The target is an OsmC-like protein from bacteria.

Target sequence: MKPLPHVYPAAASLSASGAVQMQASELPDIEIASPREFDGPGDRWSPETLLAGALASCFLLTFKAIARASKLEWQSVYCAVDATLDRSDGATRFTAFRTRVRLSVPATSDRALCERVLQKSERGCLIANSLNGERTLEMEIVAG

Starting nanobody, numbered sequentially along the chain: EVQLVESGGGLVQAGGSLRLSCVASGITLRYRILAWYRQPPGNERDWVATITAGSTSYADSVKGRFTVSRDNAKNTLYLQMNSLEPEDTATYYCWDALLFIWGQGTLVTVSS

Co-folded model of the target and the binder:
Amino acid sequence: MKPLPHVYPAAASLSASGAVQMQASELPDIEIASPREFDGPGDRWSPETLLAGALASCFLLTFKAIARASKLEWQSVYCAVDATLDRSDGATRFTAFRTRVRLSVPATSDRALCERVLQKSERGCLIANSLNGERTLEMEIVAG
Amino acid sequence: EVQLVESGGGLVQAGGSLRLSCVASGITLRYRILAWYRQPPGNERDWVATITAGSTSYADSVKGRFTVSRDNAKNTLYLQMNSLEPEDTATYYCWDALLFIWGQGTLVTVSS
């Protein structure tokens, strides 16, 4: 890891007739629109789904690093995040993040190690650690 | 209500082929991360294959023999299984990674 601090610039633009175009240096642009719950088209990324996706991808990248350090072999891993938007303390904000992970490992794998790696991955997600709200982890581990 | 319904299982001799289908309702499969799993008798469900918007991946035991694909017009996920072996005997399930939901399964029996 390069020395801290790190800076990650991102930008967006919007024309009167277009969708939001989001960009960062050296990355493909992506289109953004409001979700259906806010009268958007519901057919592309929104700030809400980007937040959930950032959490899910952060979990997986953290998992990859911790699994390697722990010498845990694995076959596949999936992560889904439900980010709940609700009223709290007189404001509308994200109040809860439910992380579900499905991990497939070889039949000889140590289940207790799998659980510790997944738990460390959830606690080690720097994006989740930067957010307020309740966090839960539901794990499904399949050996075979 | 979201449902995944597998079909196409059956009895086949070793060396044979089958194509499994998973038809979705209540969701559109286009661009989704989907997987096939299989559960051999008396065992847990093993990962078989994954399809994303831009890639596919396979368990080592099925590479070169199985192909996962989707037909967006029919809202259907497929698993083409060639060169079947008795150890491929299992109930096969499709699974959606966003919702963490399963289909009901379809039984494949490969006789020697």
């Amino acid at each position: 890891m390069k020395p801290l601090p790190h800076v990650y610039p991102a930008a967006a633009s919007l024309s009167a007739s277009g969708a939001v175009q989001m960009q960062a240096s050296e990355l493909p642009d992506i289109e953004i629109a409001s979700p259906r719950e806010f009268d958007g088209p519901g057919d592309r990324w929104s700030p809400e789904t980007l937040l959930a996706g950032a959490l899910a991808s952060c979990f997986l990248l953290t998992f990859k690093a911790i699994a390697r350090a722990s010498k845990l072999e694995w076959q596949s891993v999936y992560c889904a995040v439900d980010a709940t938007l609700d009223r709290s303390d007189g404001a509308t904000r994200f109040t809860a993040f439910r992380t579900r992970v499905r991990l497939s490992v070889p039949a000889t794998s140590d289940r207790a190690l799998c659980e510790r790696v997944l738990q460390k991955s959830e606690r080690g997600c720097l994006i989740a650690n930067s957010l307020n709200g309740e966090r839960t982890l539901e794990m499904e581990i399949v050996a075979g | 209500e979201v449902q995944l319904v597998e079909s196409g299982g059956g009895l086949v001799q070793a060396g044979g082929s089958l194509r499994l289908s998973c038809v979705a309702s209540g969701i559109t499969l286009r661009y989704r991360i989907l997987a096939w799993y299989r559960q051999p008798p008396g065992n847990e469900r093993d990962w078989v294959a994954t399809i994303t918007a831009g890639s596919t991946s396979y368990a080592d035991s099925v590479k070169g023999r199985f192909t996962v694909s989707r037909d967006n017009a029919k809202n259907t996920l497929y698993l083409q299984m060639n060169s079947l072996e008795p150890e491929d005997t299992a109930t096969y399930y499709c699974w959606d990674a966003l919702l963490f939901i399963w289909g009901q399964g379809t039984l494949v029996t490969v006789s020697s």

All structures and binding outcomes described here are predictions, with no experimental measurement behind them.

## Variant 1: I33S

The I33S variant probably binds less strongly than the starting design. I33, in CDR1 of the nanobody, rests against the target's Y78, and with serine in its place the complex cannot be modelled with confidence. A small, polar side chain presumably covers the tyrosine ring less well than isoleucine does. The starting sequence remains the working design.

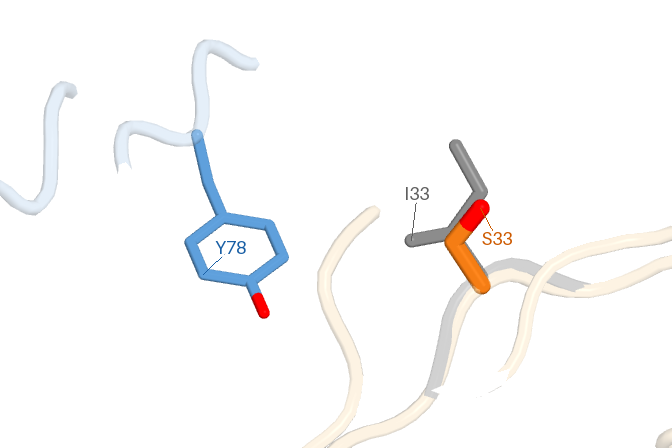
The I33S replacement beside target Y78, with the old side chain in gray, the new one in orange and the target in blue. These views use one predicted model apiece and draw its polar contacts as dashes; the text follows the consensus of the predictions, so the two can differ.

## Variant 2: T50V/L98N

Given T50V/L98N, the variant is expected to fall far short of the working design in binding. T50 in CDR2 lies against target Y78 and hydrogen-bonds to it, while L98 in CDR3 only grazes target A80 and R100. Valine removes a hydroxyl and asparagine makes a hydrophobic position polar, but no reliable binding mode emerges to show which matters. Neither is kept.

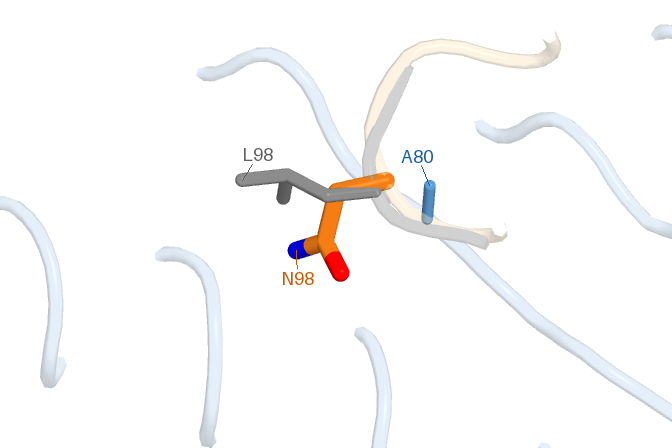
L98N near target A80, with the variant superimposed on the earlier design's pose.

## Variant 3: Y31H/F100W

Consider Y31H/F100W. This pair is predicted to improve binding. Position 31 in CDR1 makes no lasting target contact with either side chain. In CDR3, F100 lies across target A80, R100, V101 and R102. Tryptophan keeps these contacts, extends to target Y78, C79 and E140, and forms a hydrogen bond with E140, although the backbone hydrogen bond from nanobody L99 to target R100 is lost.

The larger indole ring, with an NH donor that phenylalanine lacks, seems well suited to a strand surface bordered by a glutamate. It is the likelier source of the gain, though the two replacements are not separated here. Both enter the working design.

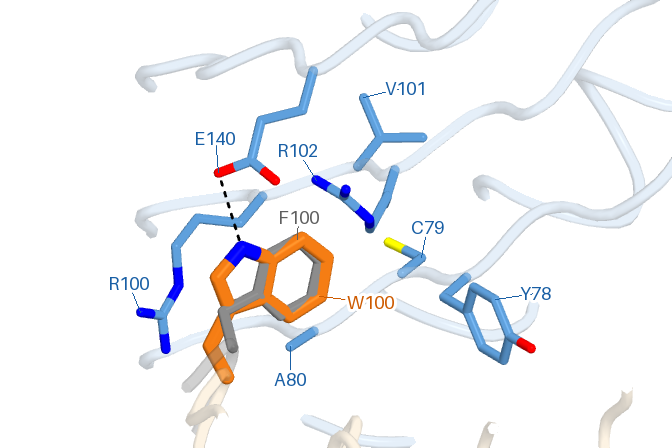
F100W among target Y78, C79, A80, R100, V101, R102 and E140.

## Variant 4: I33V/W95K

The I33V/W95K variant probably binds much less strongly, and its placement on the target is uncertain. In the working design, I33 touches target Y78, and W95 in CDR3 contacts both target Y78 and R102. Valine shortens the first side chain, while lysine trades an aromatic face for a positive charge near an arginine. Either could contribute to the loss, and both are discarded.

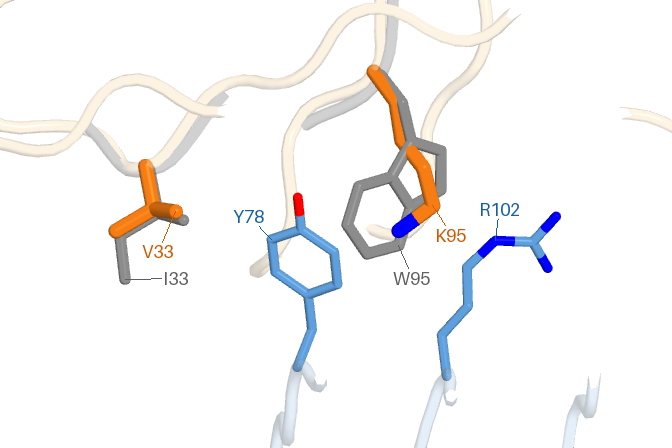
W95K and I33V near target Y78 and R102, with the variant overlaid on the earlier design's pose.

## Variant 5: A97P/L98H

With A97P/L98H, predicted binding falls well below that of the working design. Both CDR3 residues make only glancing contacts beforehand, A97 with target Y78 and A80, and L98 with target A80 and R100. Such light contacts hardly explain why the variant has no dependable pose. Proline's constraint on the backbone, or histidine's polarity, may disturb the loop that carries nanobody W100. The working design is unchanged.

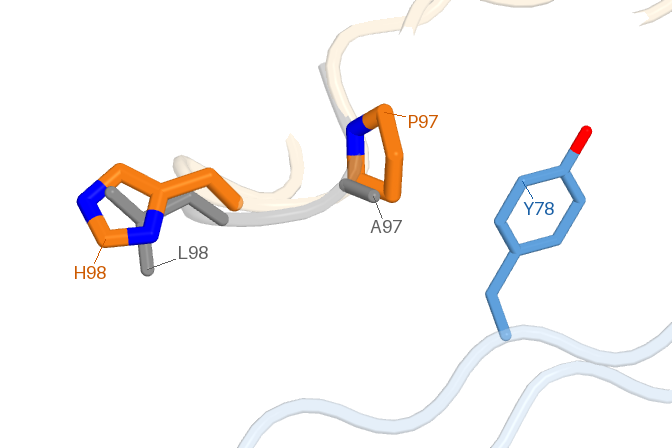
A97P and L98H, shown with target Y78.

## Variant 6: T52N/S55G

The next pair is T52N/S55G, which is predicted to help binding. Neither CDR2 position engages the target consistently, before or after replacement, so the contacts do not explain the gain. Asparagine and glycine both accommodate tight turns, making an effect on loop shape conceivable. Both replacements are carried forward.

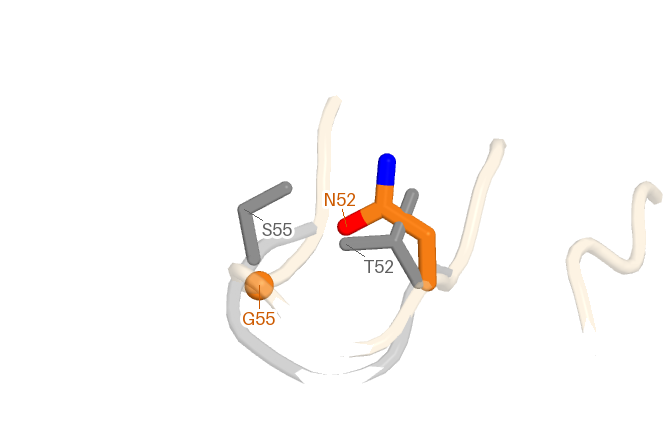
T52N and S55G, with no target residue close enough to be drawn.

## Variant 7: I33K

The I33K variant probably binds far more weakly. Isoleucine's contact with target Y78 gives way to a complex that cannot be placed reliably. Lysine is long, flexible and charged, and together with the serine result this suggests that the site prefers a compact hydrocarbon side chain. I33 is retained.

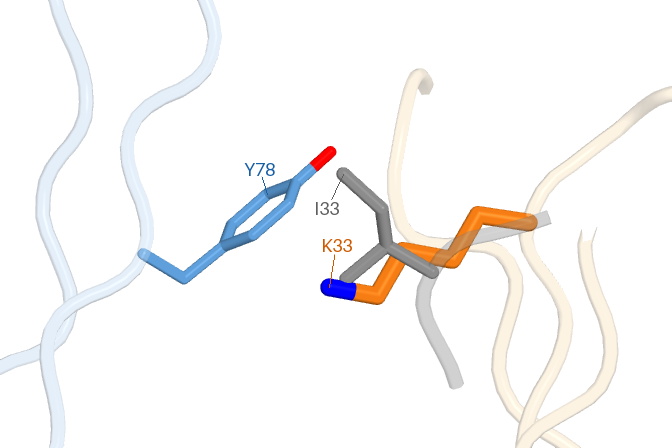
I33K beside target Y78.

## Variant 8: T50S/L98R

Given T50S/L98R, the variant is expected to bind much less well than the working design, and no trustworthy arrangement of the complex is found. Serine retains the hydroxyl with which T50 bonds to target Y78, but loses the methyl group. Arginine brings positive charge to where L98 brushes target A80 and R100. Repulsion from R100 is plausible, but the pairing leaves the cause open. Neither replacement is adopted.

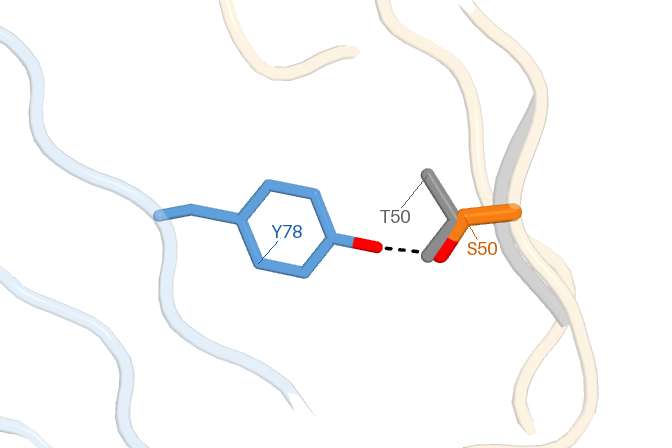
T50S beside target Y78.

## Variant 9: L98A/W100I

Consider L98A/W100I, which is predicted to hurt binding severely. Alanine trims a side chain that only skims the target, whereas isoleucine removes the ring spanning the target surface from Y78 to E140, along with its hydrogen-bond donor. The resulting pose is uncertain. Loss of the tryptophan is the more obvious explanation, but every variant so far that alters L98 also fares badly. Both residues stay as they were.

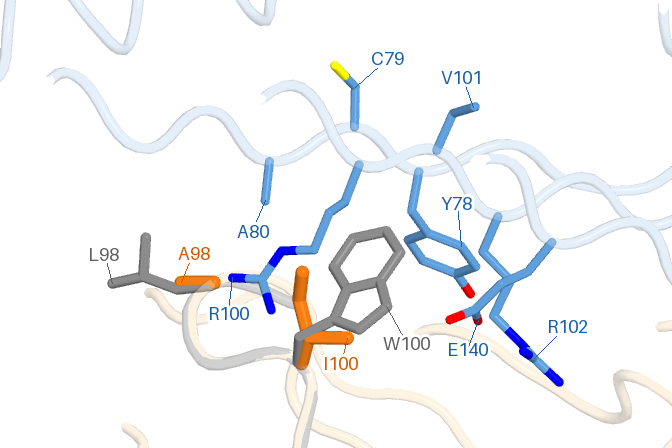
W100I and L98A with target Y78, C79, A80, R100, V101, R102 and E140, the variant being superimposed on the earlier design's pose.

## Variant 10: A97S

The A97S variant probably binds less strongly. Alanine lightly touches target Y78 and A80, and serine sits more firmly against Y78, so closer contact does not in itself bring a better prediction. One possibility is that the hydroxyl is partly buried without a hydrogen bond to repay the loss of water. The working design keeps A97.

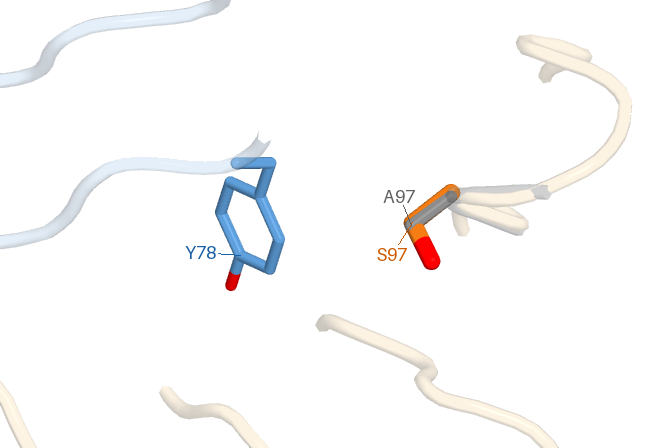
A97S next to target Y78.

## Variant 11: T50I/W100Y

With T50I/W100Y, the variant is expected to trail the working design by a wide margin, and its binding mode is unresolved. Isoleucine adds bulk where T50 meets target Y78 and cannot form threonine's hydrogen bond. Tyrosine remains aromatic, but its smaller ring and differently placed donor may not reproduce the contacts of W100, including the bond to target E140. The two effects cannot be separated, and the pair is set aside.

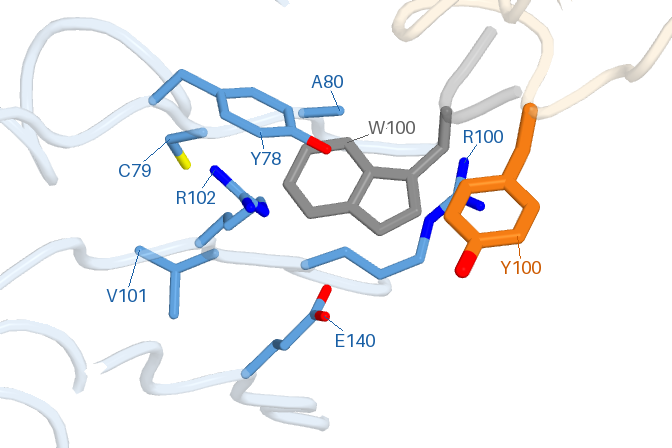
W100Y with target Y78, C79, A80, R100, V101, R102 and E140.

## Variant 12: T50G

Next comes T50G, a single replacement predicted to strengthen binding. Glycine gives up threonine's hydrogen bond to target Y78 and hardly touches that residue. However, nanobody A35 now meets Y78, and framework W47 gains a contact with target S104.

Removing the side chain appears to make room for Y78 to settle against the nanobody, a fit apparently worth more than the hydrogen bond. The poor predictions with valine, serine and isoleucine are compatible with this reading, though each came with a second replacement. G50 joins the working design.

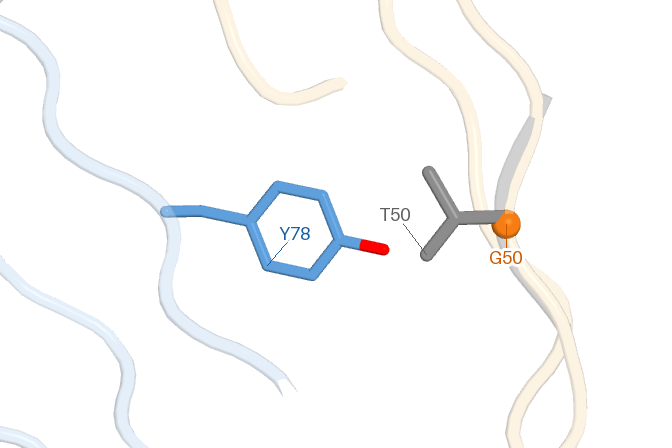
T50G beside target Y78.

## Variant 13: L34Y/G50W

The L34Y/G50W variant probably binds much more weakly and yields no credible pose. L34 in CDR1 and G50 are both only marginally in contact with target Y78. Tryptophan would fill the space that glycine opened, while tyrosine may strain the nanobody's core, toward which position 34 usually points. Neither is carried forward.

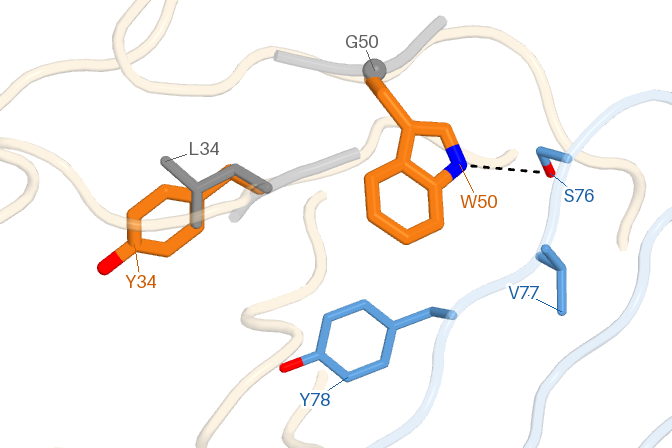
G50W and L34Y near target S76, V77 and Y78.

## Variant 14: A35L/W100Y

Given A35L/W100Y, binding is expected to be far poorer than in the working design, and the complex is again ill defined. Leucine may crowd target Y78 where the small A35 fits against it. Tyrosine removes the indole that bonds to target E140. Both variants containing nanobody Y100 fare badly, which casts suspicion on it without isolating its effect. A35 and W100 remain.

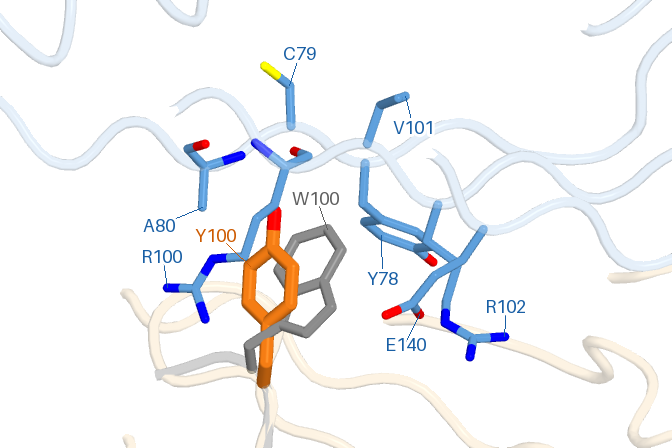
W100Y with target Y78, C79, A80, R100, V101, R102 and E140, the variant being overlaid on the earlier design's pose.

## Variant 15: G50T/W100F

Consider G50T/W100F, which restores two starting residues. It is predicted to weaken binding greatly. Threonine regains its contact and hydrogen bond with target Y78, but the contacts of A35 with Y78 and of W47 with target S104 disappear. Phenylalanine still lies against target A80, R100, V101, R102 and E140, yet no longer reaches Y78 or C79 and cannot hydrogen-bond to E140. The backbone bond from nanobody L99 to target R100 returns.

The recovered hydrogen bonds evidently do not make up for what is lost, which supports the value of G50 and W100 as a pair. The working design keeps both.

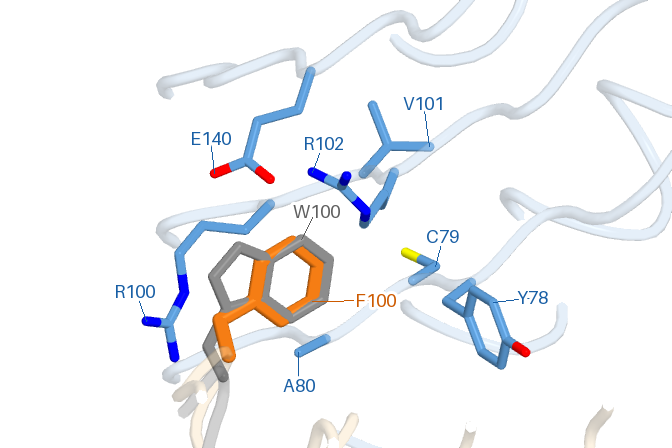
W100F among target Y78, C79, A80, R100, V101, R102 and E140.

## What the target favors

The best design overall is variant 12, which carries Y31H/T50G/T52N/S55G/F100W. It has a confidently modelled interface and is predicted to bind far better than the starting nanobody.

Final sequence: EVQLVESGGGLVQAGGSLRLSCVASGITLRHRILAWYRQPPGNERDWVAGINAGGTSYADSVKGRFTVSRDNAKNTLYLQMNSLEPEDTATYYCWDALLWIWGQGTLVTVSS

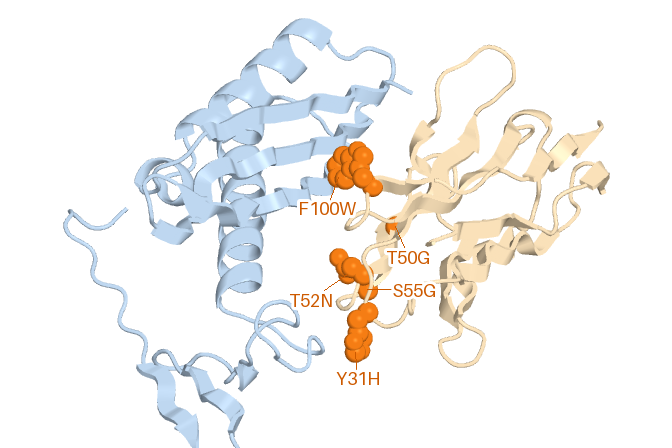
The whole final complex, with the target in pale blue, the nanobody in pale orange and the side chains that differ from the start as orange spheres.

The predictions favor a binder that covers the target's strands around Y78 and R102 with hydrophobic and aromatic side chains. Target Y78 is surrounded by nanobody I33, A35, W47, W95, A97 and W100, with W47 also supplying a hydrogen bond. Target R102 contacts nanobody Y37, W95, W100 and W102, and nanobody E44 forms a salt bridge with target R111. Among these residues, Y37, E44, W47 and W102 are never varied, so their importance rests on the modelled contacts alone.

On the nanobody, the clearest preferences are isoleucine at 33, glycine at 50 and alanine over serine at 97. Tryptophan appears best at 100, where it offers both a broad ring and a donor for target E140. H31, N52 and G55 accompany predicted gains that their contacts do not explain. The predictions argue against polar or charged side chains at 33 and, less certainly because the replacements are paired, against bulk at 35 or 50, smaller residues at 100, and loss of W95 or L98. Around target Y78, they favor room for the ring and a close nonpolar fit over an extra hydrogen bond.